Biochemist: What surface of the target does this binder cover?

Structural biologist: A largely hydrophobic patch of helices and adjoining loops on a death domain-containing protein from Patellogastropoda, the true limpets. The structures and binding outcomes I describe are all computed, and none has been measured.

Biochemist: The target sequence, possibly just one domain, is: MADQEDAPPPQKPKEVEVLSESSMTLLARFLGQENDIDIIMFAMLLNIPTAAIIRNIFDVNPNGFGQSSPSEKVSVSEKCVLMWKELTKEGKTRERIRELERALREMDKGDVADTVIERHQNKMELTPDVFAQ

The starting 93-residue minibinder is: DEIARRLRIILDLAKEFKRAGGKRIPRRVLERLAVDAIELAAELVEDGDEEDEGFELLDEAIKLFGKIFPDDDEEREKVRELAAEVREKRRRR

Predicted complex (target, then binder):
Amino acid sequence: MADQEDAPPPQKPKEVEVLSESSMTLLARFLGQENDIDIIMFAMLLNIPTAAIIRNIFDVNPNGFGQSSPSEKVSVSEKCVLMWKELTKEGKTRERIRELERALREMDKGDVADTVIERHQNKMELTPDVFAQ
Amino acid sequence: DEIARRLRIILDLAKEFKRAGGKRIPRRVLERLAVDAIELAAELVEDGDEEDEGFELLDEAIKLFGKIFPDDDEEREKVRELAAEVREKRRRR
């Protein structure tokens, strides 16, 4: 069994499972699939400053969000959600999860909010199957 | 010019919200866009070289947010009050 025991152990997850980069990226992409403006609405409800949202829009496409392709709009969503993740990284987990829940429920996405809460309670990441119909 | 560009982006976002959502858009999102737009228009009006553009974009914002908010909506009245303050500043100059 010499070949496996020389490898360094896997790093422990450093972050809450539903707040991992992969989980947040999946959430950002899912919210953008049905209505592209949900991307901007979510960022605003997460209290990201408007100037920062505008910078993300401009960095992806200088002609604005309305001129952005679907893939560019997803990039804006990912930038915004990952920015929120970074801005709140020193906050308490309970408060960060409540902020996500409130934002989702405010944009009439209570089923998505319920999914996030359930996965959090079970200490699981968000995975593509939780958003499948 | 950066202020004007930011204002135009906000107005474009408001147009996208109107297209996409109507009443399902949370009121505080629409109010925040309106306040941000009017504050940027006020900054343009205070810049003497861009004062005319500031008032043109202010008029565009009022027209747009008037279409977004229903006639009896509190946010529509807030937008009107803020815009009146910007116009009153000009008259005092």

How do they meet?

Structural biologist: The binder's first helix lies along target Ile37, Ile40, Ile54, Ile57 and Phe58. Its second helix and the preceding loop cover target Met41, Met44 and Leu45, with polar links to target Thr50 and Glu106. Each mutant is built on the best design so far, the parent, and compared with it.

Biochemist: Does L13I make a better or a worse binder?

Structural biologist: Neither; it is predicted to stay comparable. Binder Leu13, in the first helix, touches target Ile40 and Ile57. Isoleucine branches closer to the backbone and keeps only Ile40, so the Ile57 contact seems dispensable. The parent stays.

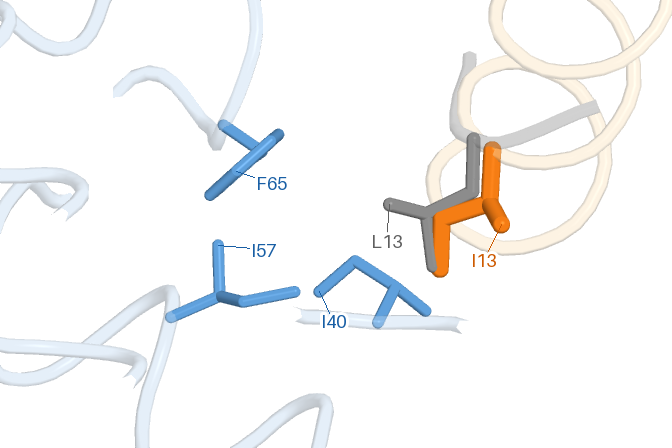
L13I beside target Ile40, Ile57 and Phe65, with the old side chain gray, the new one orange and target residues blue. The close-ups each come from a single predicted structure, whose polar contacts are dashed; a bond that most other predictions lack is treated as absent in the text.

Biochemist: Does L33Q give the target a stronger partner than the parent?

Structural biologist: No, a far weaker one in the prediction, and it is dropped. Binder Leu33, in the second helix, rests against target Met44. The mutant has no reliable docked position, so its contacts are unknown, but a polar amide plausibly suits this greasy spot poorly.

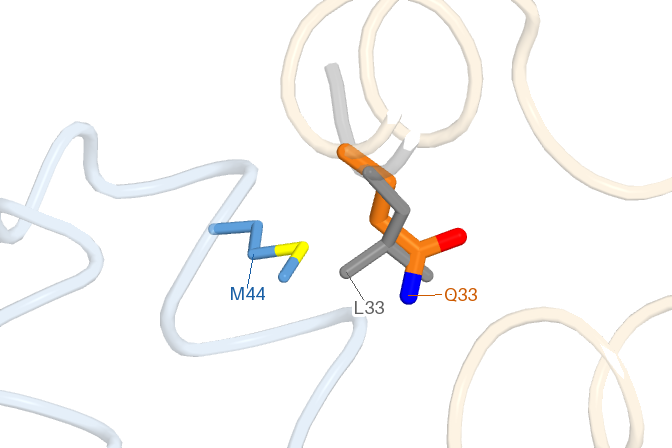
L33Q with target Met44.

Biochemist: I'm considering ordering I9Q+E16L+A20L+R24M. Does it bind better or worse?

Structural biologist: Predicted binding is about the same, so the parent stays. Binder Gln9 keeps target Ile54 and adds Phe58, while binder Leu16 and Leu20 both keep target Ile37, with Leu16 adding Phe65. However, Met24 in the binder's loop gives up arginine's salt bridge to target Asp38, and binder Arg5, Arg6 and Ile10 lose hydrophobic contacts. Gains and losses may cancel.

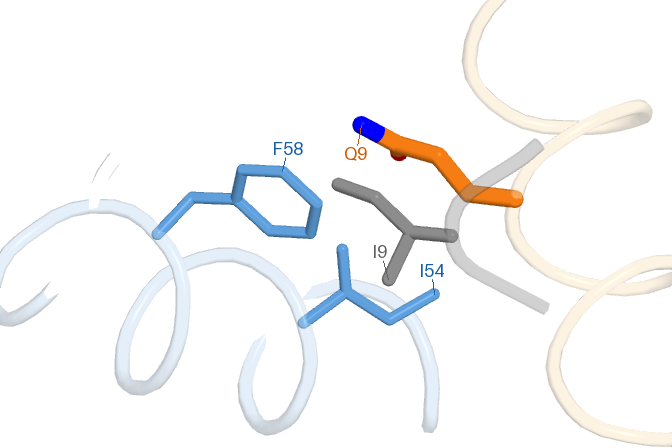
I9Q with target Ile54 and Phe58.

Biochemist: Does R5K+L13M+R28Q+R32F do anything to binding?

Structural biologist: Yes, it is predicted to weaken it greatly, leaving no trustworthy arrangement, and it is discarded. In the parent, binder Arg5 and Leu13 make hydrophobic contacts, Arg28 pairs with target Glu106, and Arg32 hydrogen-bonds to target Thr50 and the backbone of Met44 and Ile48. Glutamine lacks the charge and phenylalanine the hydrogen-bond donors, but no single edit can be blamed.

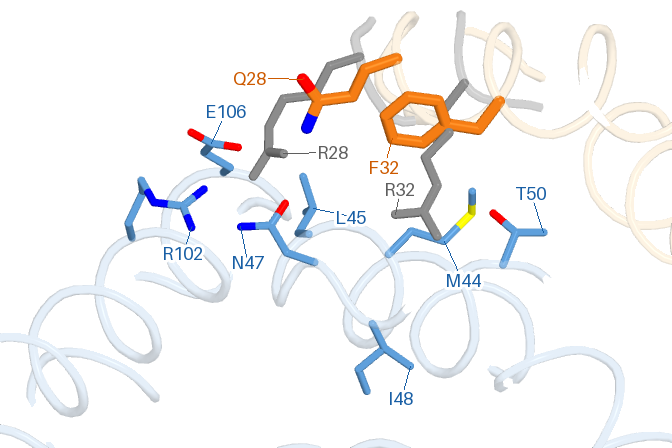
R32F and R28Q with target Met44, Leu45, Asn47, Ile48, Thr50, Arg102 and Glu106.

Biochemist: What's the likely effect of L13F?

Structural biologist: Likely no real change in binding. Binder Phe13 touches target Ile40 and Ile57 just as leucine does. The site apparently accepts several hydrophobic shapes without rewarding extra bulk, and leucine stays.

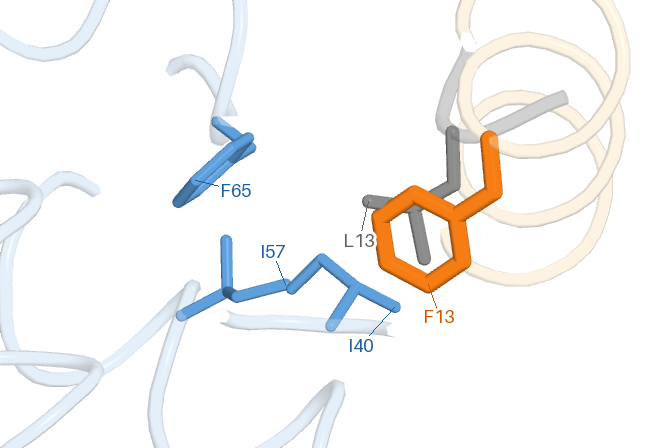
L13F with target Ile40, Ile57 and Phe65.

Biochemist: Is R6L worth pursuing for binding?

Structural biologist: Yes, it is predicted to bind better and becomes the parent. In the binder's first helix, Arg6 lies against target Ile54; leucine keeps that contact and adds Ala51. A nonpolar side chain probably suits these two better than a charged one. Nearby, binder Ile9 gains target Phe58 and binder Glu16 gains target Phe65, while binder Arg5 and Ile10 each lose a contact.

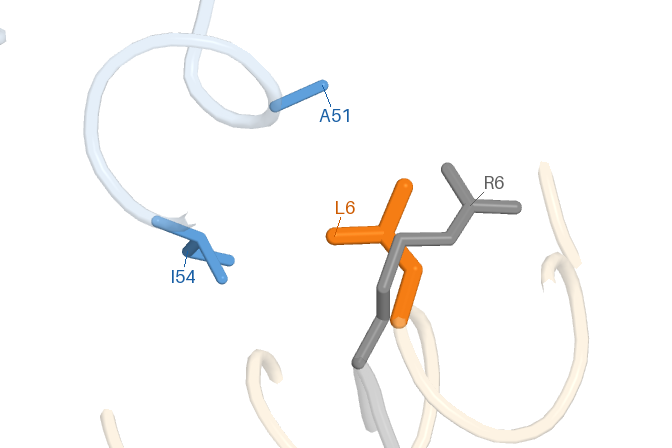
R6L with target Ala51 and Ile54.

Biochemist: Does R28M turn that into a better or a worse binder?

Structural biologist: A worse binder, by prediction, so arginine stays. Methionine, early in the binder's second helix, still touches target Leu45 but loses the hydrogen bond to its backbone and the salt bridge to target Glu106. Those links seem to outweigh any repulsion between binder Arg28 and nearby target Arg102.

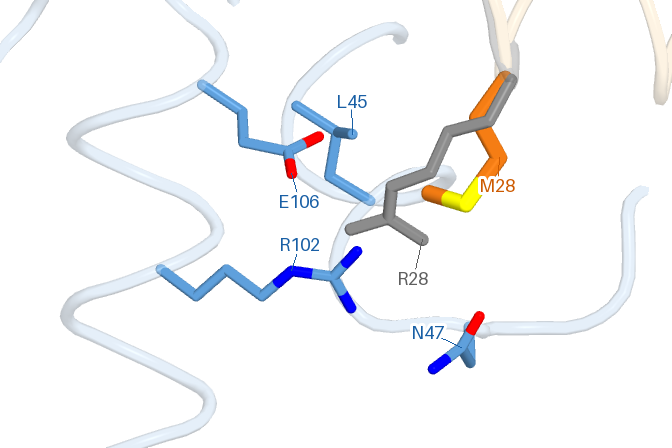
R28M with target Leu45, Asn47, Arg102 and Glu106.

Biochemist: Does L33F give the target a stronger partner?

Structural biologist: No, the model gives a weaker one, and leucine stays. The ring still meets target Met44, but along the binder's first helix Leu6 loses target Ala51, and Leu13 and Glu16 lose target Phe65, although binder Ile10 regains target Ile54. Extra bulk may shift how the binder sits. Together with the glutamine result, this suggests that both size and polarity matter here.

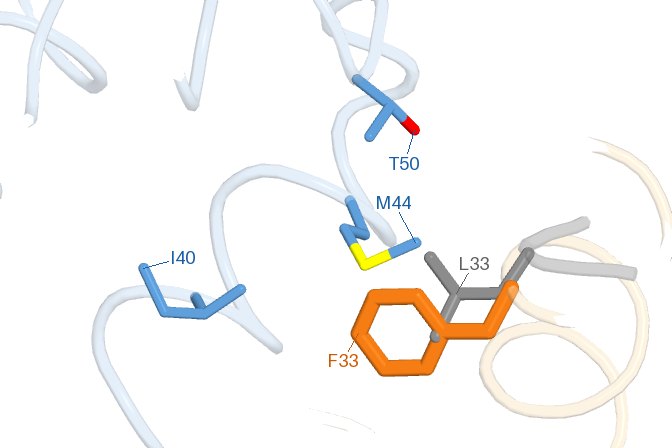
L33F with target Ile40, Met44 and Thr50.

Biochemist: Suppose I order R32W. Is binding better or worse?

Structural biologist: Neither, it's predicted to be about the same, and the parent stays. Tryptophan keeps contact with target Met44 but loses all of arginine's hydrogen bonds. Some first-helix contacts go too, while binder Glu2 gains a salt bridge to target Arg55, and binder Glu2 and Arg5 reach target Phe58. These gains may compensate, so the hydrogen bonds at binder position 32 look replaceable.

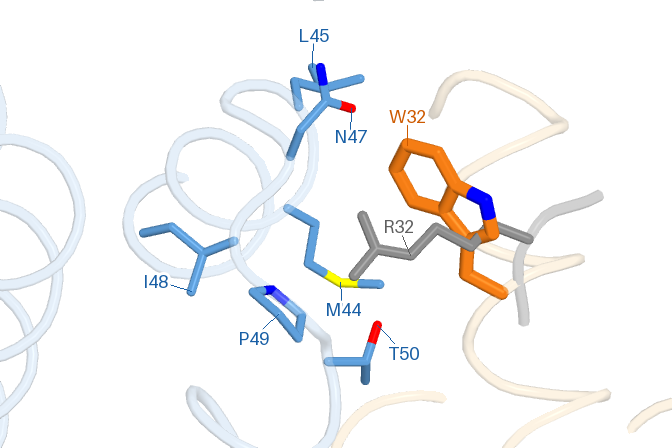
R32W with target Met44, Leu45, Asn47, Ile48, Pro49 and Thr50.

Biochemist: Does I9E do anything to binding?

Structural biologist: Yes, it strengthens predicted binding, and this mutant is the new parent. Binder Glu9 keeps isoleucine's contacts with target Ile54 and Phe58, adds Gly64, and hydrogen-bonds to the backbone of Phe65. Glutamate probably fits because its methylenes can lie on the hydrophobic patch while its carboxylate reaches a backbone amide. Binder Arg5 also regains target Phe58 and bonds to the backbone of target Pro62, though binder Leu6 loses target Ala51.

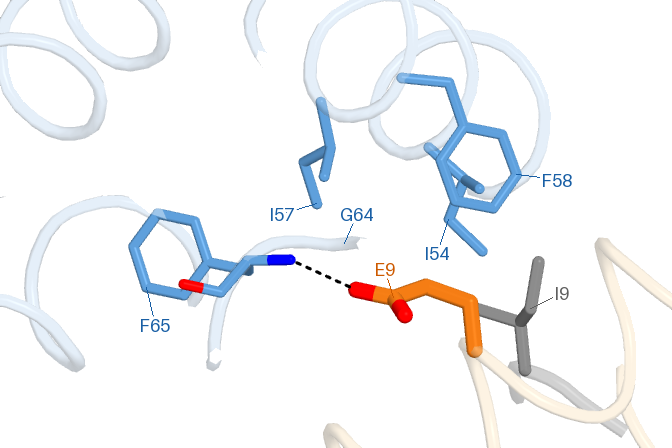
I9E with target Ile54, Ile57, Phe58, Gly64 and Phe65.

Biochemist: What's the likely effect of R5W+L6I+E9L+R32L?

Structural biologist: Likely a loss in binding, so the parent stays. Binder Trp5 finds no steady partner, and Ile6 trades target Ile54 for Ala51. Binder Leu9 keeps target Ile54 and Phe58, and binder Leu32 keeps target Met44, but the hydrogen bonds from positions 5, 9 and 32 all vanish. Their combined loss may be the cost, though the edits can't be separated.

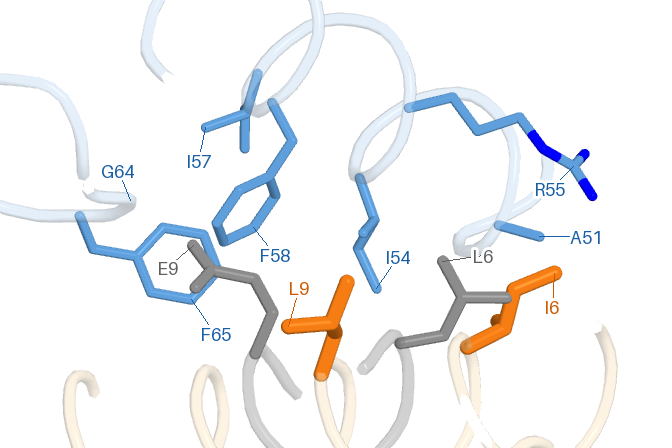
E9L and L6I with target Ala51, Ile54, Arg55, Ile57, Phe58, Gly64 and Phe65.

Biochemist: Is L13I+E16Q+P26S+G48P worth pursuing?

Structural biologist: Yes, it is expected to bind better, and all four edits pass into the parent. Ser26 in the binder's loop gives up proline's contact with target Met41, keeps Leu45 and Glu106, and adds a hydrogen bond to Glu106. Binder Ile13 keeps target Ile40 but loses Phe65, Gln16 only grazes the target, and Pro48 in the third helix makes no lasting contact. Binder Arg28 also lets go of target Leu45. The serine hydroxyl is a plausible contributor, but no mutant isolates it.

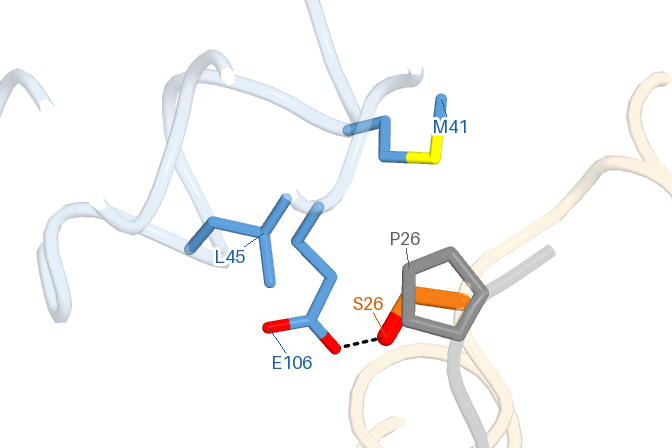
P26S with target Met41, Leu45 and Glu106.

Biochemist: Does E51V make a better or a worse binder?

Structural biologist: Neither; the prediction is comparable, and the parent stays. Position 51 is in the binder's third helix, where neither glutamate nor valine has a steady contact with the target.

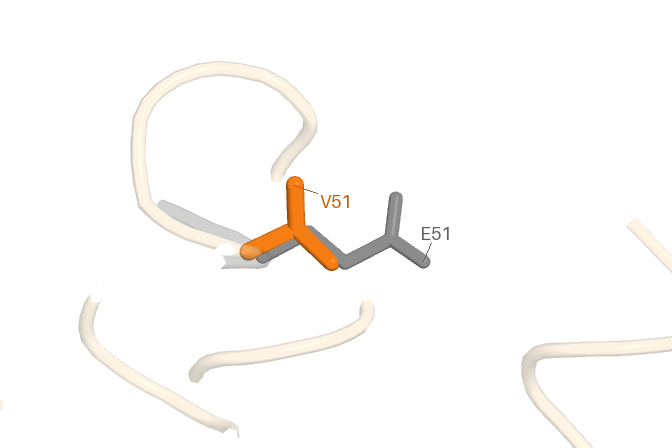
E51V, with no target residue close enough to be drawn.

Biochemist: Does I25A give the target a stronger partner?

Structural biologist: No, an equivalent one in the model, so isoleucine stays. Ile25 in the binder's loop leans on target Met41, which alanine hardly reaches. That contact seems to add little, perhaps because binder Phe17 also covers Met41.

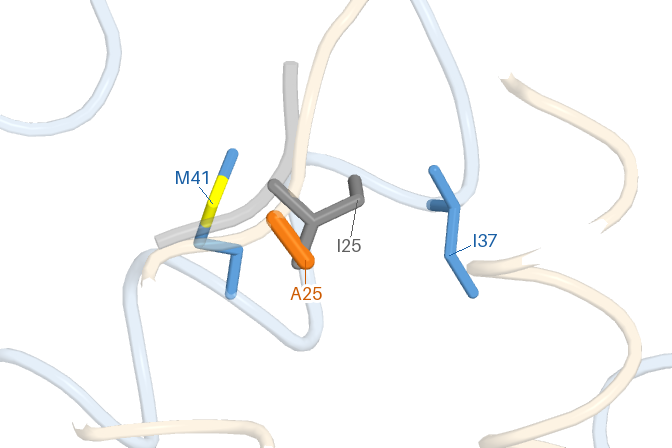
I25A with target Ile37 and Met41.

Biochemist: If I order R5K+E9D+L33I+D36G, is binding better or worse?

Structural biologist: Far worse; predicted binding drops sharply, with no dependable docking, and the mutant is set aside. Aspartate at binder position 9 may be too short to reach the backbone of target Phe65, and glycine cannot make binder Asp36's side-chain hydrogen bond to target Thr50. The binder residues facing target Pro62 and Met44 change too, so the cause is unresolved.

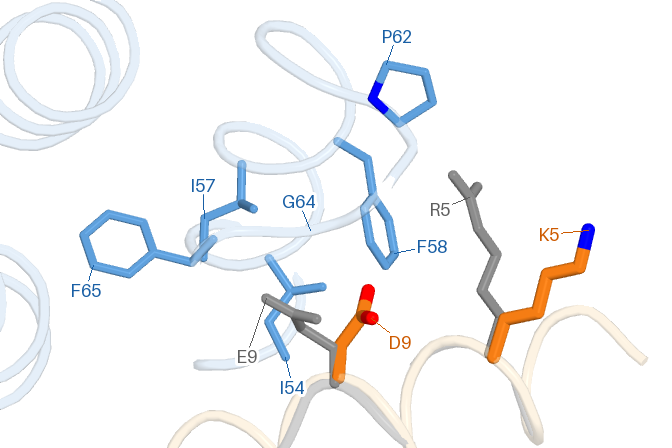
E9D and R5K laid onto the parent's pose, with target Ile54, Ile57, Phe58, Pro62, Gly64 and Phe65.

Biochemist: Does E9Y+I10Y+L33V+D36L do anything to binding?

Structural biologist: Yes, it weakens predicted binding severely, and the parent stays. The complex is too uncertain to read contacts from. The edits remove the carboxylates that bond to target Phe65 and Thr50, put two large rings near target Ile54, and shorten the side chain facing target Met44. Any of these could contribute.

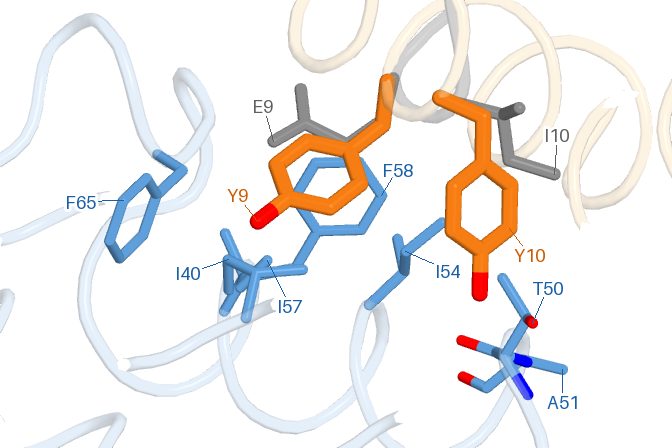
E9Y and I10Y laid onto the parent's pose, with target Ile40, Thr50, Ala51, Ile54, Ile57, Phe58 and Phe65.

Biochemist: What's the likely effect of I10Y alone?

Structural biologist: Likely a loss in binding, so isoleucine stays. Tyrosine, in the binder's first helix, keeps target Thr50 and Ile54 and adds a hydrogen bond to the backbone of Ala51. Binder Arg28 moves near the like-charged target Arg102, but the contacts don't clearly explain the loss. It is smaller than with the four edits together, so the other three presumably matter there.

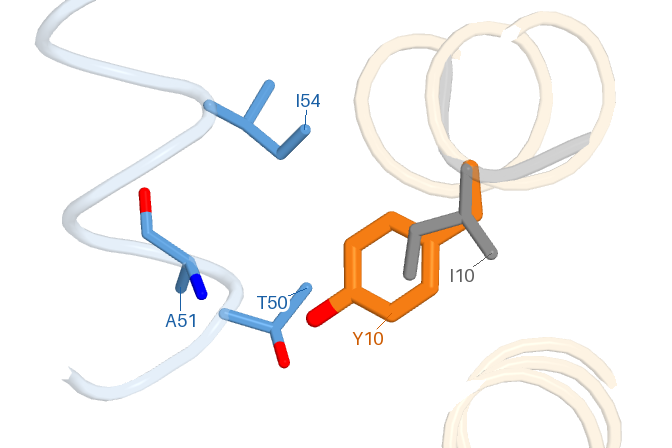
I10Y with target Thr50, Ala51 and Ile54.

Biochemist: Is D12E+Q16L+R19A+F55L worth pursuing?

Structural biologist: Not for binding, which is predicted to be unchanged, so the parent stays. Binder positions 12, 19 and 55 have no persistent target contact before or after. Binder Leu16 merely brushes target Ile37 and Phe65, much as glutamine does, so the interface hardly changes.

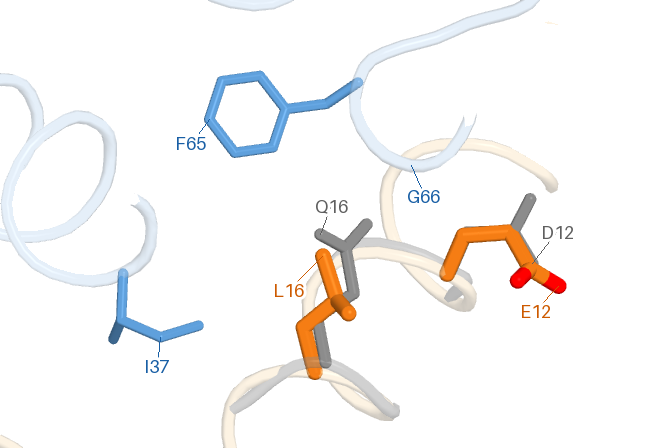
Q16L and D12E with target Ile37, Phe65 and Gly66.

Biochemist: Which design is best overall?

Structural biologist: The one carrying R6L+I9E+L13I+E16Q+P26S+G48P. It has a confidently modelled interface and is predicted to bind far better than the start.

Its sequence is: DEIARLLREILDIAKQFKRAGGKRISRRVLERLAVDAIELAAELVEDPDEEDEGFELLDEAIKLFGKIFPDDDEEREKVRELAAEVREKRRRR

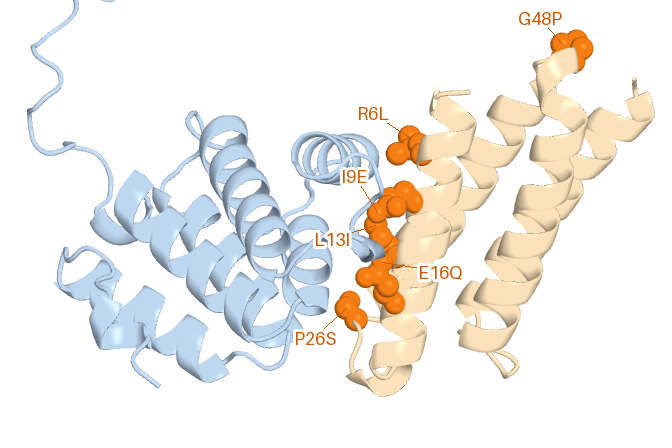
The final complex, with the target pale blue, the binder pale orange and the side chains that differ from the start as orange spheres.

Biochemist: So what does this target want from a binder?

Structural biologist: The predictions favor a hydrophobic center with polar groups at its edges. In the center, binder Leu6 and Ile10 cover target Ile54, and binder Leu33 fits target Met44. Binder position 13 accepts leucine, isoleucine or phenylalanine against target Ile40. Binder Phe17 and Val29 complete the hydrophobic face, though neither is varied.

At one edge, the predictions favor binder Glu9 reaching the backbone of target Phe65, with binder Arg5 bonding to that of target Pro62. At the other, they favor binder Arg28 paired with target Glu106, possibly helped by binder Ser26. Binder Arg32 and Asp36 bond to target Thr50, although tryptophan serves comparably at 32, and positions 25 and 51 tolerate the edits tried.

They disfavor glutamine or phenylalanine at binder position 33, tyrosine at 10, trading Arg28 for methionine, and removing several polar links at once.